A phenylalanine sits in a surface loop of this target, a low molecular weight phosphatase family protein from Clostridia, right after a run of methionine, valine and leucine. A 64-residue minibinder is modelled against this oily stretch.

The target sequence: MNTFDKVIFVCNGNTCRSPMAATVMANLKQDIISESRGMVVLFPEPYNPKAVAVAAKHNMIIPNNSAKQLLNEDFGNDTLVLAMNSHMKQKIYDEYSEAINVYTLSEYAGEPEQDIKDPYGKGIEEYNACFEMICRLVGKVAEYLDGLSEEKEDKGEEQ

The starting binder: QEAMSEEEILEHIREHFEPRLEELIKDNPDNSDYRSLLEKLLKAKNTDEIYEIQDEVIELYQSQ

Folding the sequences together gives this model.
């Protein structure tokens, strides 16, 4: 199936990159549910304050949620899963029996060699650079998904 | 209604953290680093130590 009702962004801890990505997608595309998960969530901690601050600087509000572990029940035919890098994508397929529709954010954006550096433990400047990269890549994904929706509408009977 | 004590926060975090670390140990039985991190978790006395242990677990997980 070429269309999705939901996109789930996945990073390791679900406190930095994936909440930023989900927030950007939610601001760009209202006809898809945008969520985020972590590969290793040891306890439900709040999102990183630097990520929240950088998003707010760009006029985007990251919801006040806690980190959530990626689970087998999160996968489905109508759900797109975008991991932060190829190693994470591979681990998802290795560790989750229900894994389907898993890609890296960069490859799905058409930039398969683009690395998204982990800003954790670094300063606000690194968080801002990460956020801007995510905006660009998620922007490309949103445009691609809009194109699929337009093709589906054009092929649907209307007359 | 107010903030939990630090002891209550530690117990709340351990309740979530300990089972997850035990899963990592089970899935990586030959890796003594996960077992060492569980011992640190059981001895942790404040939330700063908990966050340090979390960082170590995540780094170890990412390296595999």
């Amino acid at each position: 199936m070429n269309t999705f009702d939901k996109v789930i962004f996945v990073c390791n801890g679900n406190t930095c990159r994936s909440p930023m990505a989900a927030t950007v997608m939610a601001n760009l595309k209202q006809d898809i549910i945008s969520e985020s998960r972590g590969m290793v969530v040891l306890f439900p901690e709040p999102y990183n304050p630097k990520a929240v601050a950088v998003a707010a600087k760009h006029n985007m509000i990251i919801p006040n949620n806690s980190a959530k572990q990626l689970l087998n029940e999160d996968f489905g035919n109508d759900t797109l899963v975008l991991a932060m890098n190829s190693h994470m994508k591979q681990k998802i397929y290795d560790e989750y029996s229900e894994a389907i529709n898993v890609y890296t954010l960069s490859e799905y954006a058409g930039e398969p060699e683009q690395d998204i550096k982990d800003p954790y433990g670094k300063g606000i400047e690194e968080y801002n650079a990460c956020f801007e990269m995510i905006c660009r890549l998620v922007g490309k994904v949103a445009e691609y998904l809009d194109g699929l929706s337009e093709e589906k509408e054009d092929k649907g009977e209307e007359q | 209604q107010e903030a939990m004590s630090e002891e209550e926060i530690l117990e709340h975090i351990r309740e979530h953290f300990e089972p997850r670390l035990e899963e990592l140990i089970k899935d990586n039985p030959d890796n003594s680093d996960y077992r060492s991190l569980l011992e640190k978790l059981l001895k942790a006395k404040n939330t700063d130590e908990i966050y340090e242990i979390q960082d170590e677990v995540i780094e170890l997980y990412q390296s595999q």

All structures and outcomes here come from computer prediction, and real binding may differ. Each variant makes one replacement in the template, the best binder so far.

## I13F

The binder's I13, in helix 1, rests against that phenylalanine, the target's F43. Which is predicted to bind more tightly, I13F or the template?

The template. The variant cannot be placed reliably on the target, so its contacts are unknown. A rigid ring may be hard to fit beside F43.

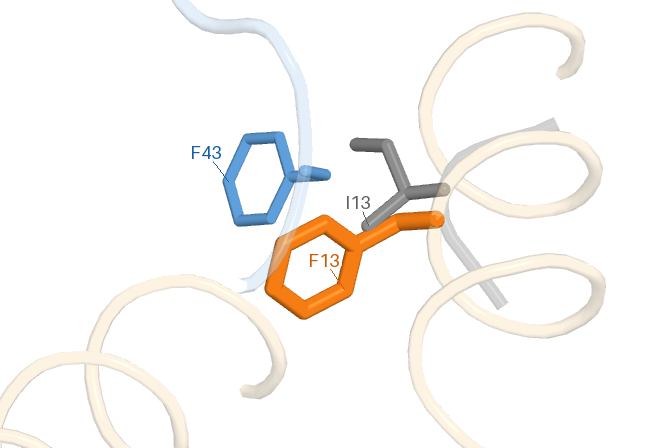
I13F overlaid on the template's pose near target F43, with the old side chain gray, the new one orange and target residues blue. Dashes in these pictures mark polar contacts in a single prediction; the description keeps to bonds found in a majority of the models.

## R20I

R20, also in helix 1, lies against the target's L42 and Q69 and hydrogen bonds to Q69 and the V41 backbone. Does R20I strengthen the predicted hold?

No, it weakens it, and no trustworthy pose emerges. Isoleucine probably lacks the reach and polar tip this spot favors.

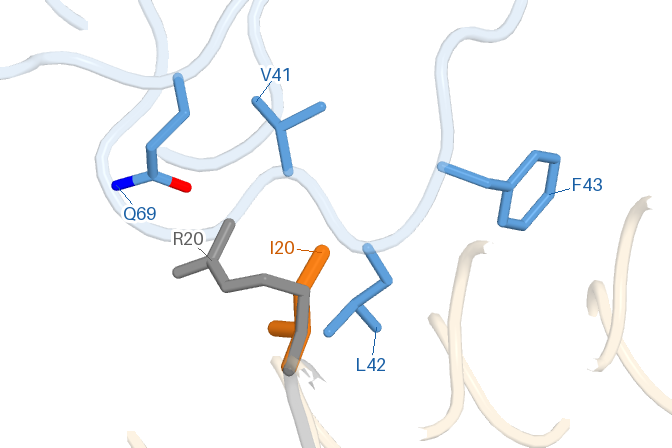
R20I overlaid on the template's pose, with target V41, L42, F43 and Q69.

## H16E

H16, in helix 1, leans on the target's F43 and P44. Would H16E be expected to compromise binding?

Probably not; it comes out about level. The pose is uncertain, though, so the contacts offer no explanation.

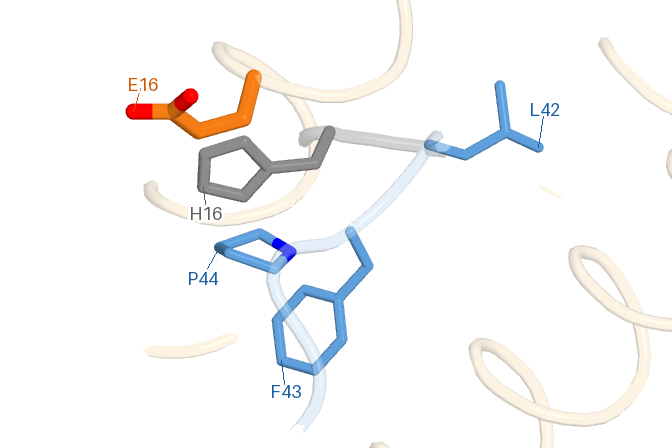
H16E beside target L42, F43 and P44.

## R20K

R20 hydrogen bonds to the target's V41 backbone and Q69. Does R20K gain or lose predicted affinity?

Neither. Lysine keeps only the contact with target L42, which suggests that a long, positive side chain can serve without those particular bonds. The template keeps arginine.

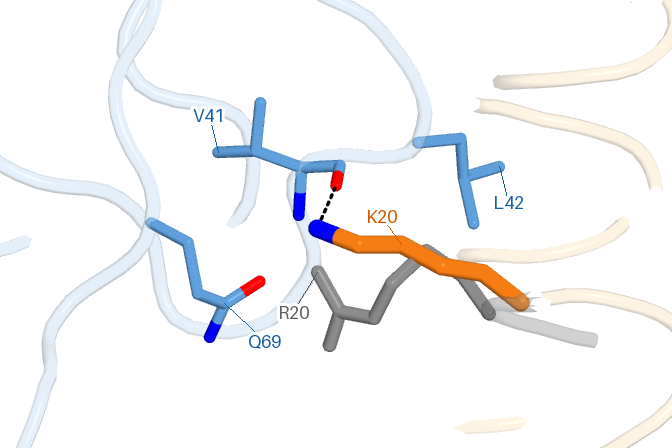
R20K beside target V41, L42 and Q69.

## Q64L

Q64, the binder's last residue, only grazes the target's H87 and K91. Would Q64L make modelled binding better or worse?

Worse, and the pose becomes unreliable. Such faint original contacts do not explain the loss.

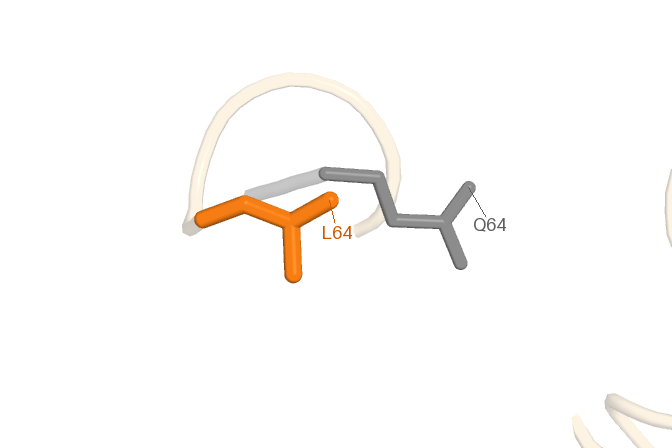
Q64L overlaid on the template's pose, with no target residue close enough to draw.

## F17M

F17, in helix 1, touches the target's L42 and F43 and shares a backbone hydrogen bond with L42. Which should bind more tightly, F17M or the template?

They look equivalent in the prediction. Methionine touches both residues, so the ring seems dispensable, but the template stays as it is.

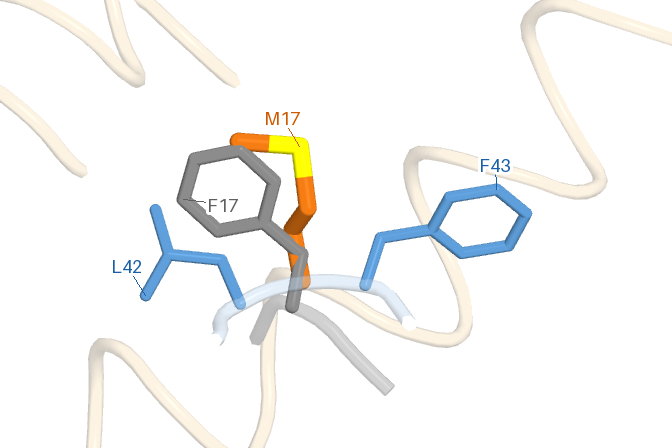
F17M beside target L42 and F43.

## Q54K

Q54, in helix 3, lies across the target's L42 and F43 and hydrogen bonds to E45. Does Q54K strengthen the computed interaction?

Yes, by a large margin. Lysine keeps both hydrophobic contacts, forms a salt bridge with target E45 and adds a hydrogen bond to target Y120. Its shape probably suits the site twice over: a carbon chain for the oily loop, and a positive tip for the acid beside it. Q54K becomes the template.

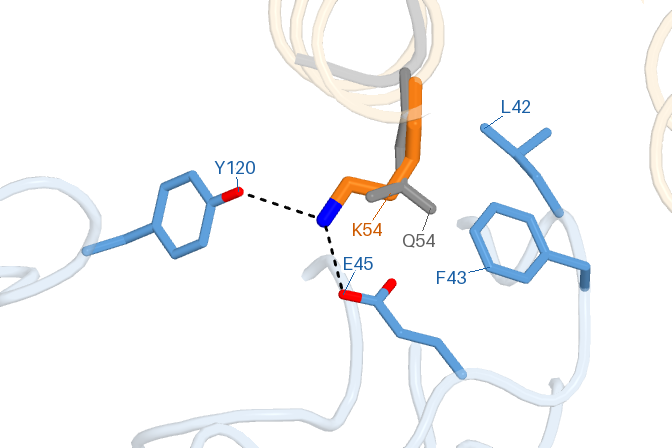
Q54K beside target L42, F43, E45 and Y120.

## Y61F

Y61, late in helix 3, sits against the target's M39, V40, K91 and E95, and hydrogen bonds to E95. Is Y61F likely to compromise the hold?

No, the predicted hold stays about the same. The ring keeps its neighbors and loses the hydrogen bond, so the hydroxyl apparently adds little. Tyrosine stays.

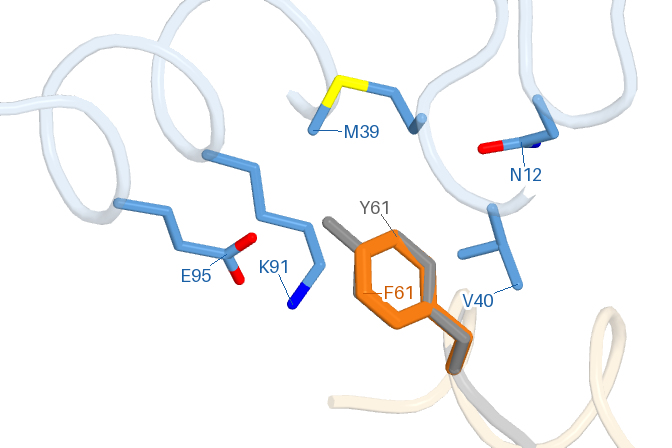
Y61F beside target N12, M39, V40, K91 and E95.

## V57I

V57, in helix 3, touches the target's L42. Is V57I expected to gain or lose affinity?

Neither. Isoleucine meets the same leucine, and its extra carbon finds no new partner. Valine stays.

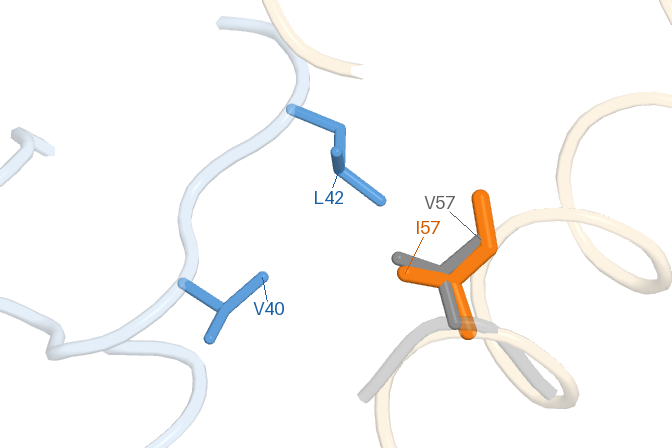
V57I beside target V40 and L42.

## Y61Q

Y61 spans the target's M39, V40, K91 and E95. Would Y61Q make this a better or worse binder in the model?

Far worse. Glutamine hardly reaches target V40. Elsewhere, the binder's F17 loses its backbone bond to target L42, and its Q62 loses both its contact with target N12 and a backbone bond to target H87. A polar amide is probably a poor cover for this partly hydrophobic patch.

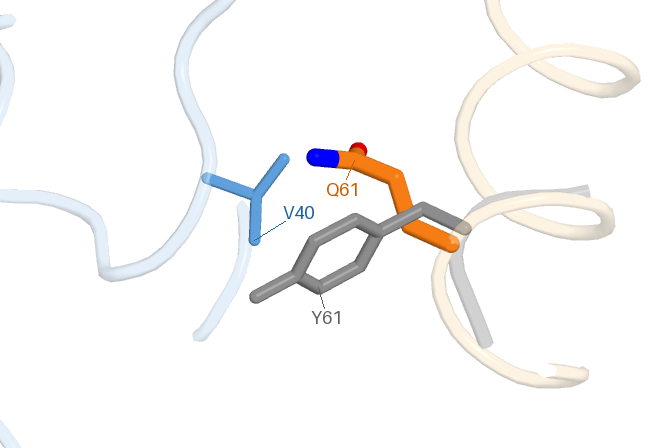
Y61Q near target V40, with the old binder overlaid on the new pose.

## K54T

K54 covers the target's L42 and F43, pairs with E45 and bonds to Y120. Which has the tighter predicted hold, K54T or the template?

The template, by far, and the variant has no dependable pose. Threonine is short and uncharged, so it presumably cannot bridge from the oily residues to E45.

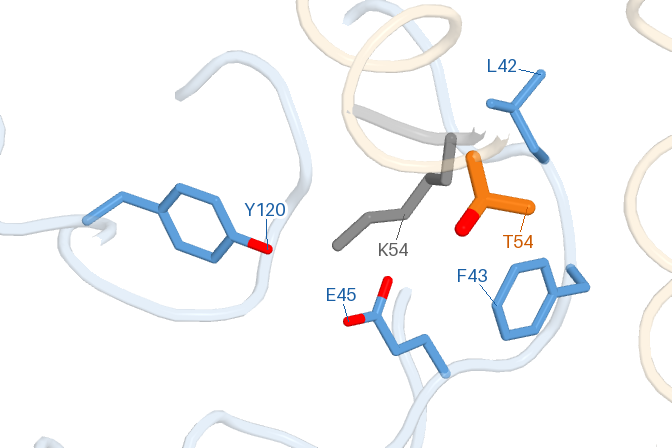
K54T overlaid on the template's pose, with target L42, F43, E45 and Y120.

## H16E alongside K54

H16 still leans on the target's F43 and P44. With K54 in place, does H16E strengthen predicted binding?

No, it stays roughly where it was. This time the pose is readable: glutamate keeps both contacts, although the backbone bond between binder F17 and target L42 disappears. The position seems tolerant, and histidine stays.

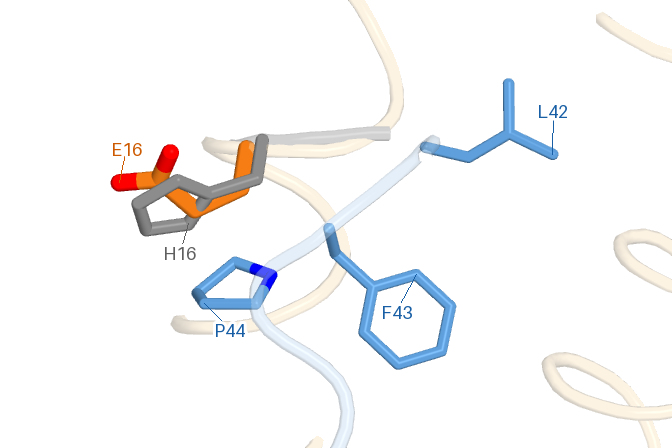
H16E beside target L42, F43 and P44.

## Y61M

Y61 contacts the target's M39, V40, K91 and E95. Would Y61M be expected to loosen the hold?

No, it comes out about the same. Methionine touches only V40, and the binder's F17 loses its backbone bond to target L42, while its K54 and Q62 lose contact with target L42 and N12, respectively. The contacts alone don't explain the tie, but Y, F and M all outdo Q, hinting that hydrophobic cover of V40 is what counts. Tyrosine stays.

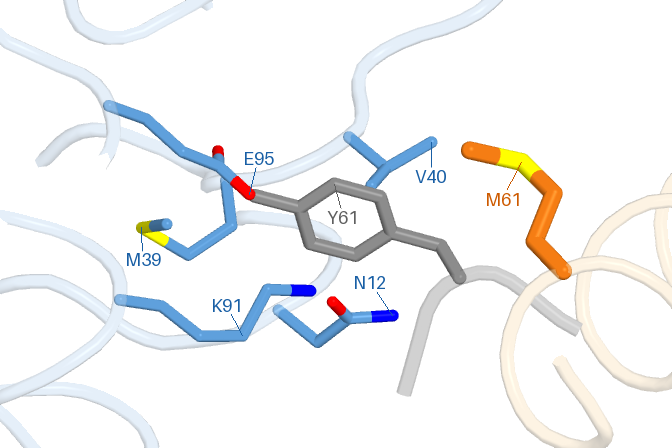
Y61M beside target N12, M39, V40, K91 and E95.

## L24M

L24, in helix 1, just brushes the target's V40 and L42. Does L24M gain or lose computed affinity?

Neither. Methionine settles against V40, but this contact at the edge apparently adds too little to matter. Leucine stays.

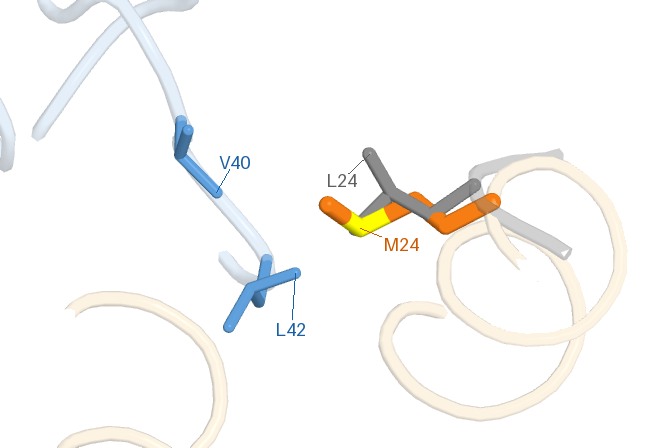
L24M beside target V40 and L42.

## Q62H

Q62, in helix 3, touches the target's N12 and makes a backbone hydrogen bond to H87. Would Q62H make predicted binding better or worse?

Worse. Histidine stays against N12 and even hydrogen bonds to it, but the H87 bond is gone. The stiffer side chain may seat this end of the helix less well.

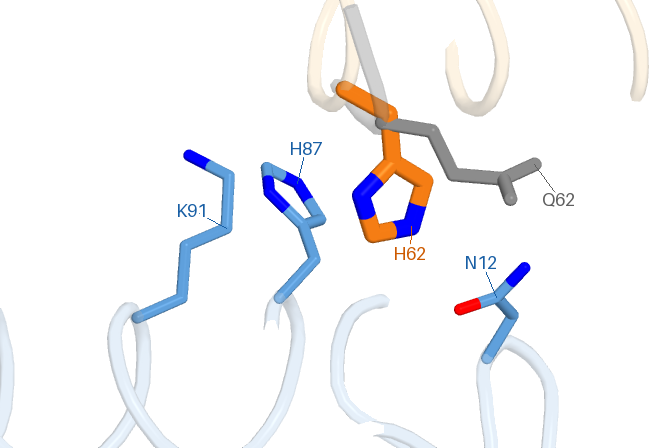
Q62H beside target N12, H87 and K91.

## F17A

F17 rests on the target's L42 and F43, with a backbone bond to L42. Which is modelled to bind more tightly, F17A or the template?

The variant. Alanine gives up F43 but keeps the L42 contact and backbone bond. The binder's R20 switches its backbone partner from target V41 to M39, and its Q62 loses the bond to target H87. Since methionine here makes no difference, the gain may come from removing bulk and letting helix 1 settle against the loop. F17A becomes the template.

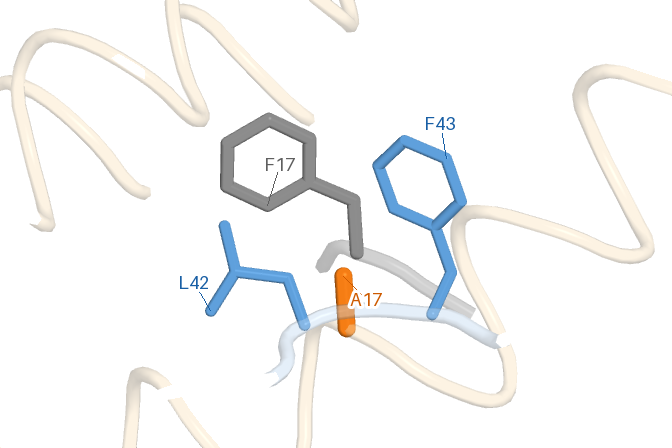
F17A beside target L42 and F43.

## I13M

I13 rests against the target's F43. Does I13M strengthen the predicted hold?

Yes. Methionine has the same partner, so the contacts don't reveal why. Its flexible, unbranched chain may fit around F43 better than isoleucine or phenylalanine can, although phenylalanine was tried on an earlier template. I13M is carried forward.

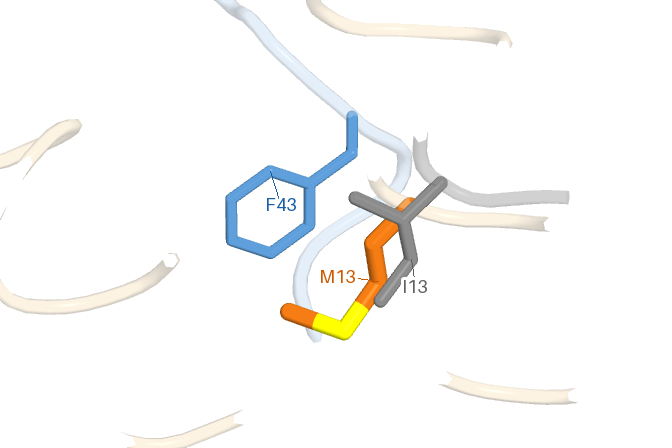
I13M beside target F43.

## R20K alongside A17

R20 now bonds to the target's M39 backbone and Q69, and lies against L42. Is R20K likely to compromise binding in this setting?

No, the prediction is again about level. Lysine touches target V40 and L42 and bonds to Q69, while the binder's I58 loses contact with V40. A long chain with a positive tip again seems sufficient, and arginine stays.

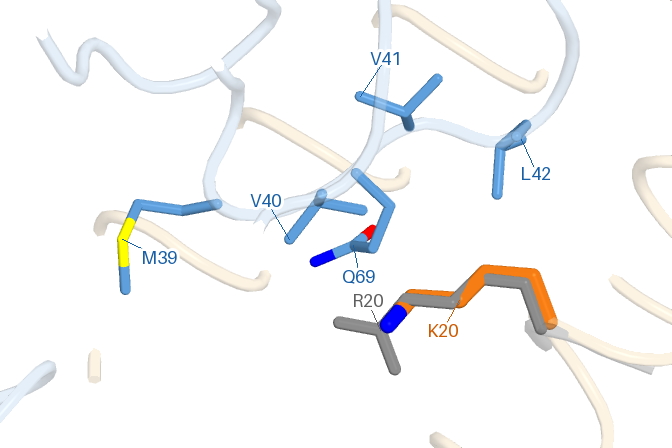
R20K beside target M39, V40, V41, L42 and Q69.

## R20V

R20 reaches past the target's L42 to Q69 and the M39 backbone. Does R20V gain or lose predicted affinity?

It loses. Valine touches only L42, making neither hydrogen bond, and the binder's I58 again parts from target V40. Lysine tolerates that last loss, so the likelier problem is a short, branched, nonpolar side chain, as with isoleucine.

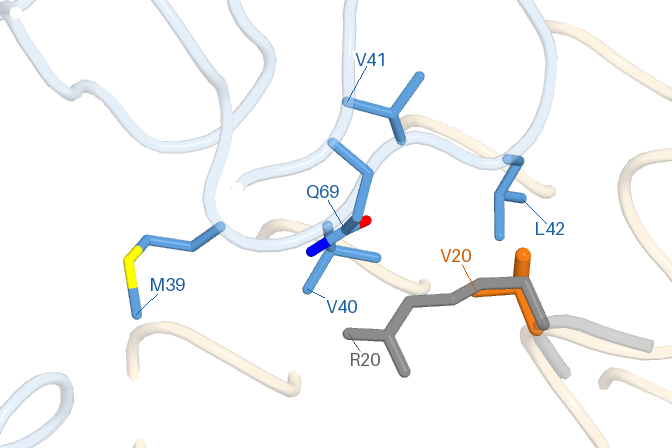
R20V beside target M39, V40, V41, L42 and Q69.

## What this target wants

The best design is I13M+F17A+Q54K. It has a confidently modelled interface and is predicted to bind far better than the starting binder.

Its sequence: QEAMSEEEILEHMREHAEPRLEELIKDNPDNSDYRSLLEKLLKAKNTDEIYEIKDEVIELYQSQ

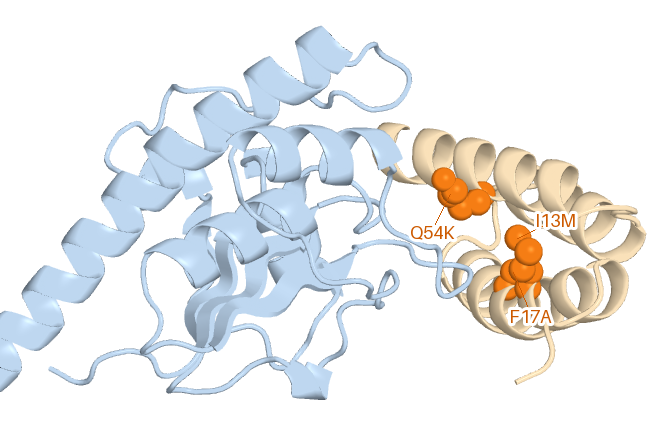
The final complex, with the target pale blue, the binder pale orange and the side chains that differ from the start as orange spheres.

The predictions favor a binder that surrounds the target's L42 and F43 with well-fitted side chains and answers the polar groups nearby. The largest gain is at binder position 54, where lysine crosses both residues to reach target E45 and Y120. In helix 1, they favor flexible methionine at 13, small alanine at 17, and arginine or lysine at 20. Position 61 does best with a sizable hydrophobic side chain over target V40, whether tyrosine, phenylalanine or methionine.

The binder's I50, Y51, D55 and I58 also contact the target but are never varied, while positions 16, 24 and 57 tolerate the replacements tried. The predictions argue most strongly against threonine at 54 and glutamine at 61. They also disfavor phenylalanine at 13, branched hydrophobic residues at 20, histidine at 62 and leucine at 64.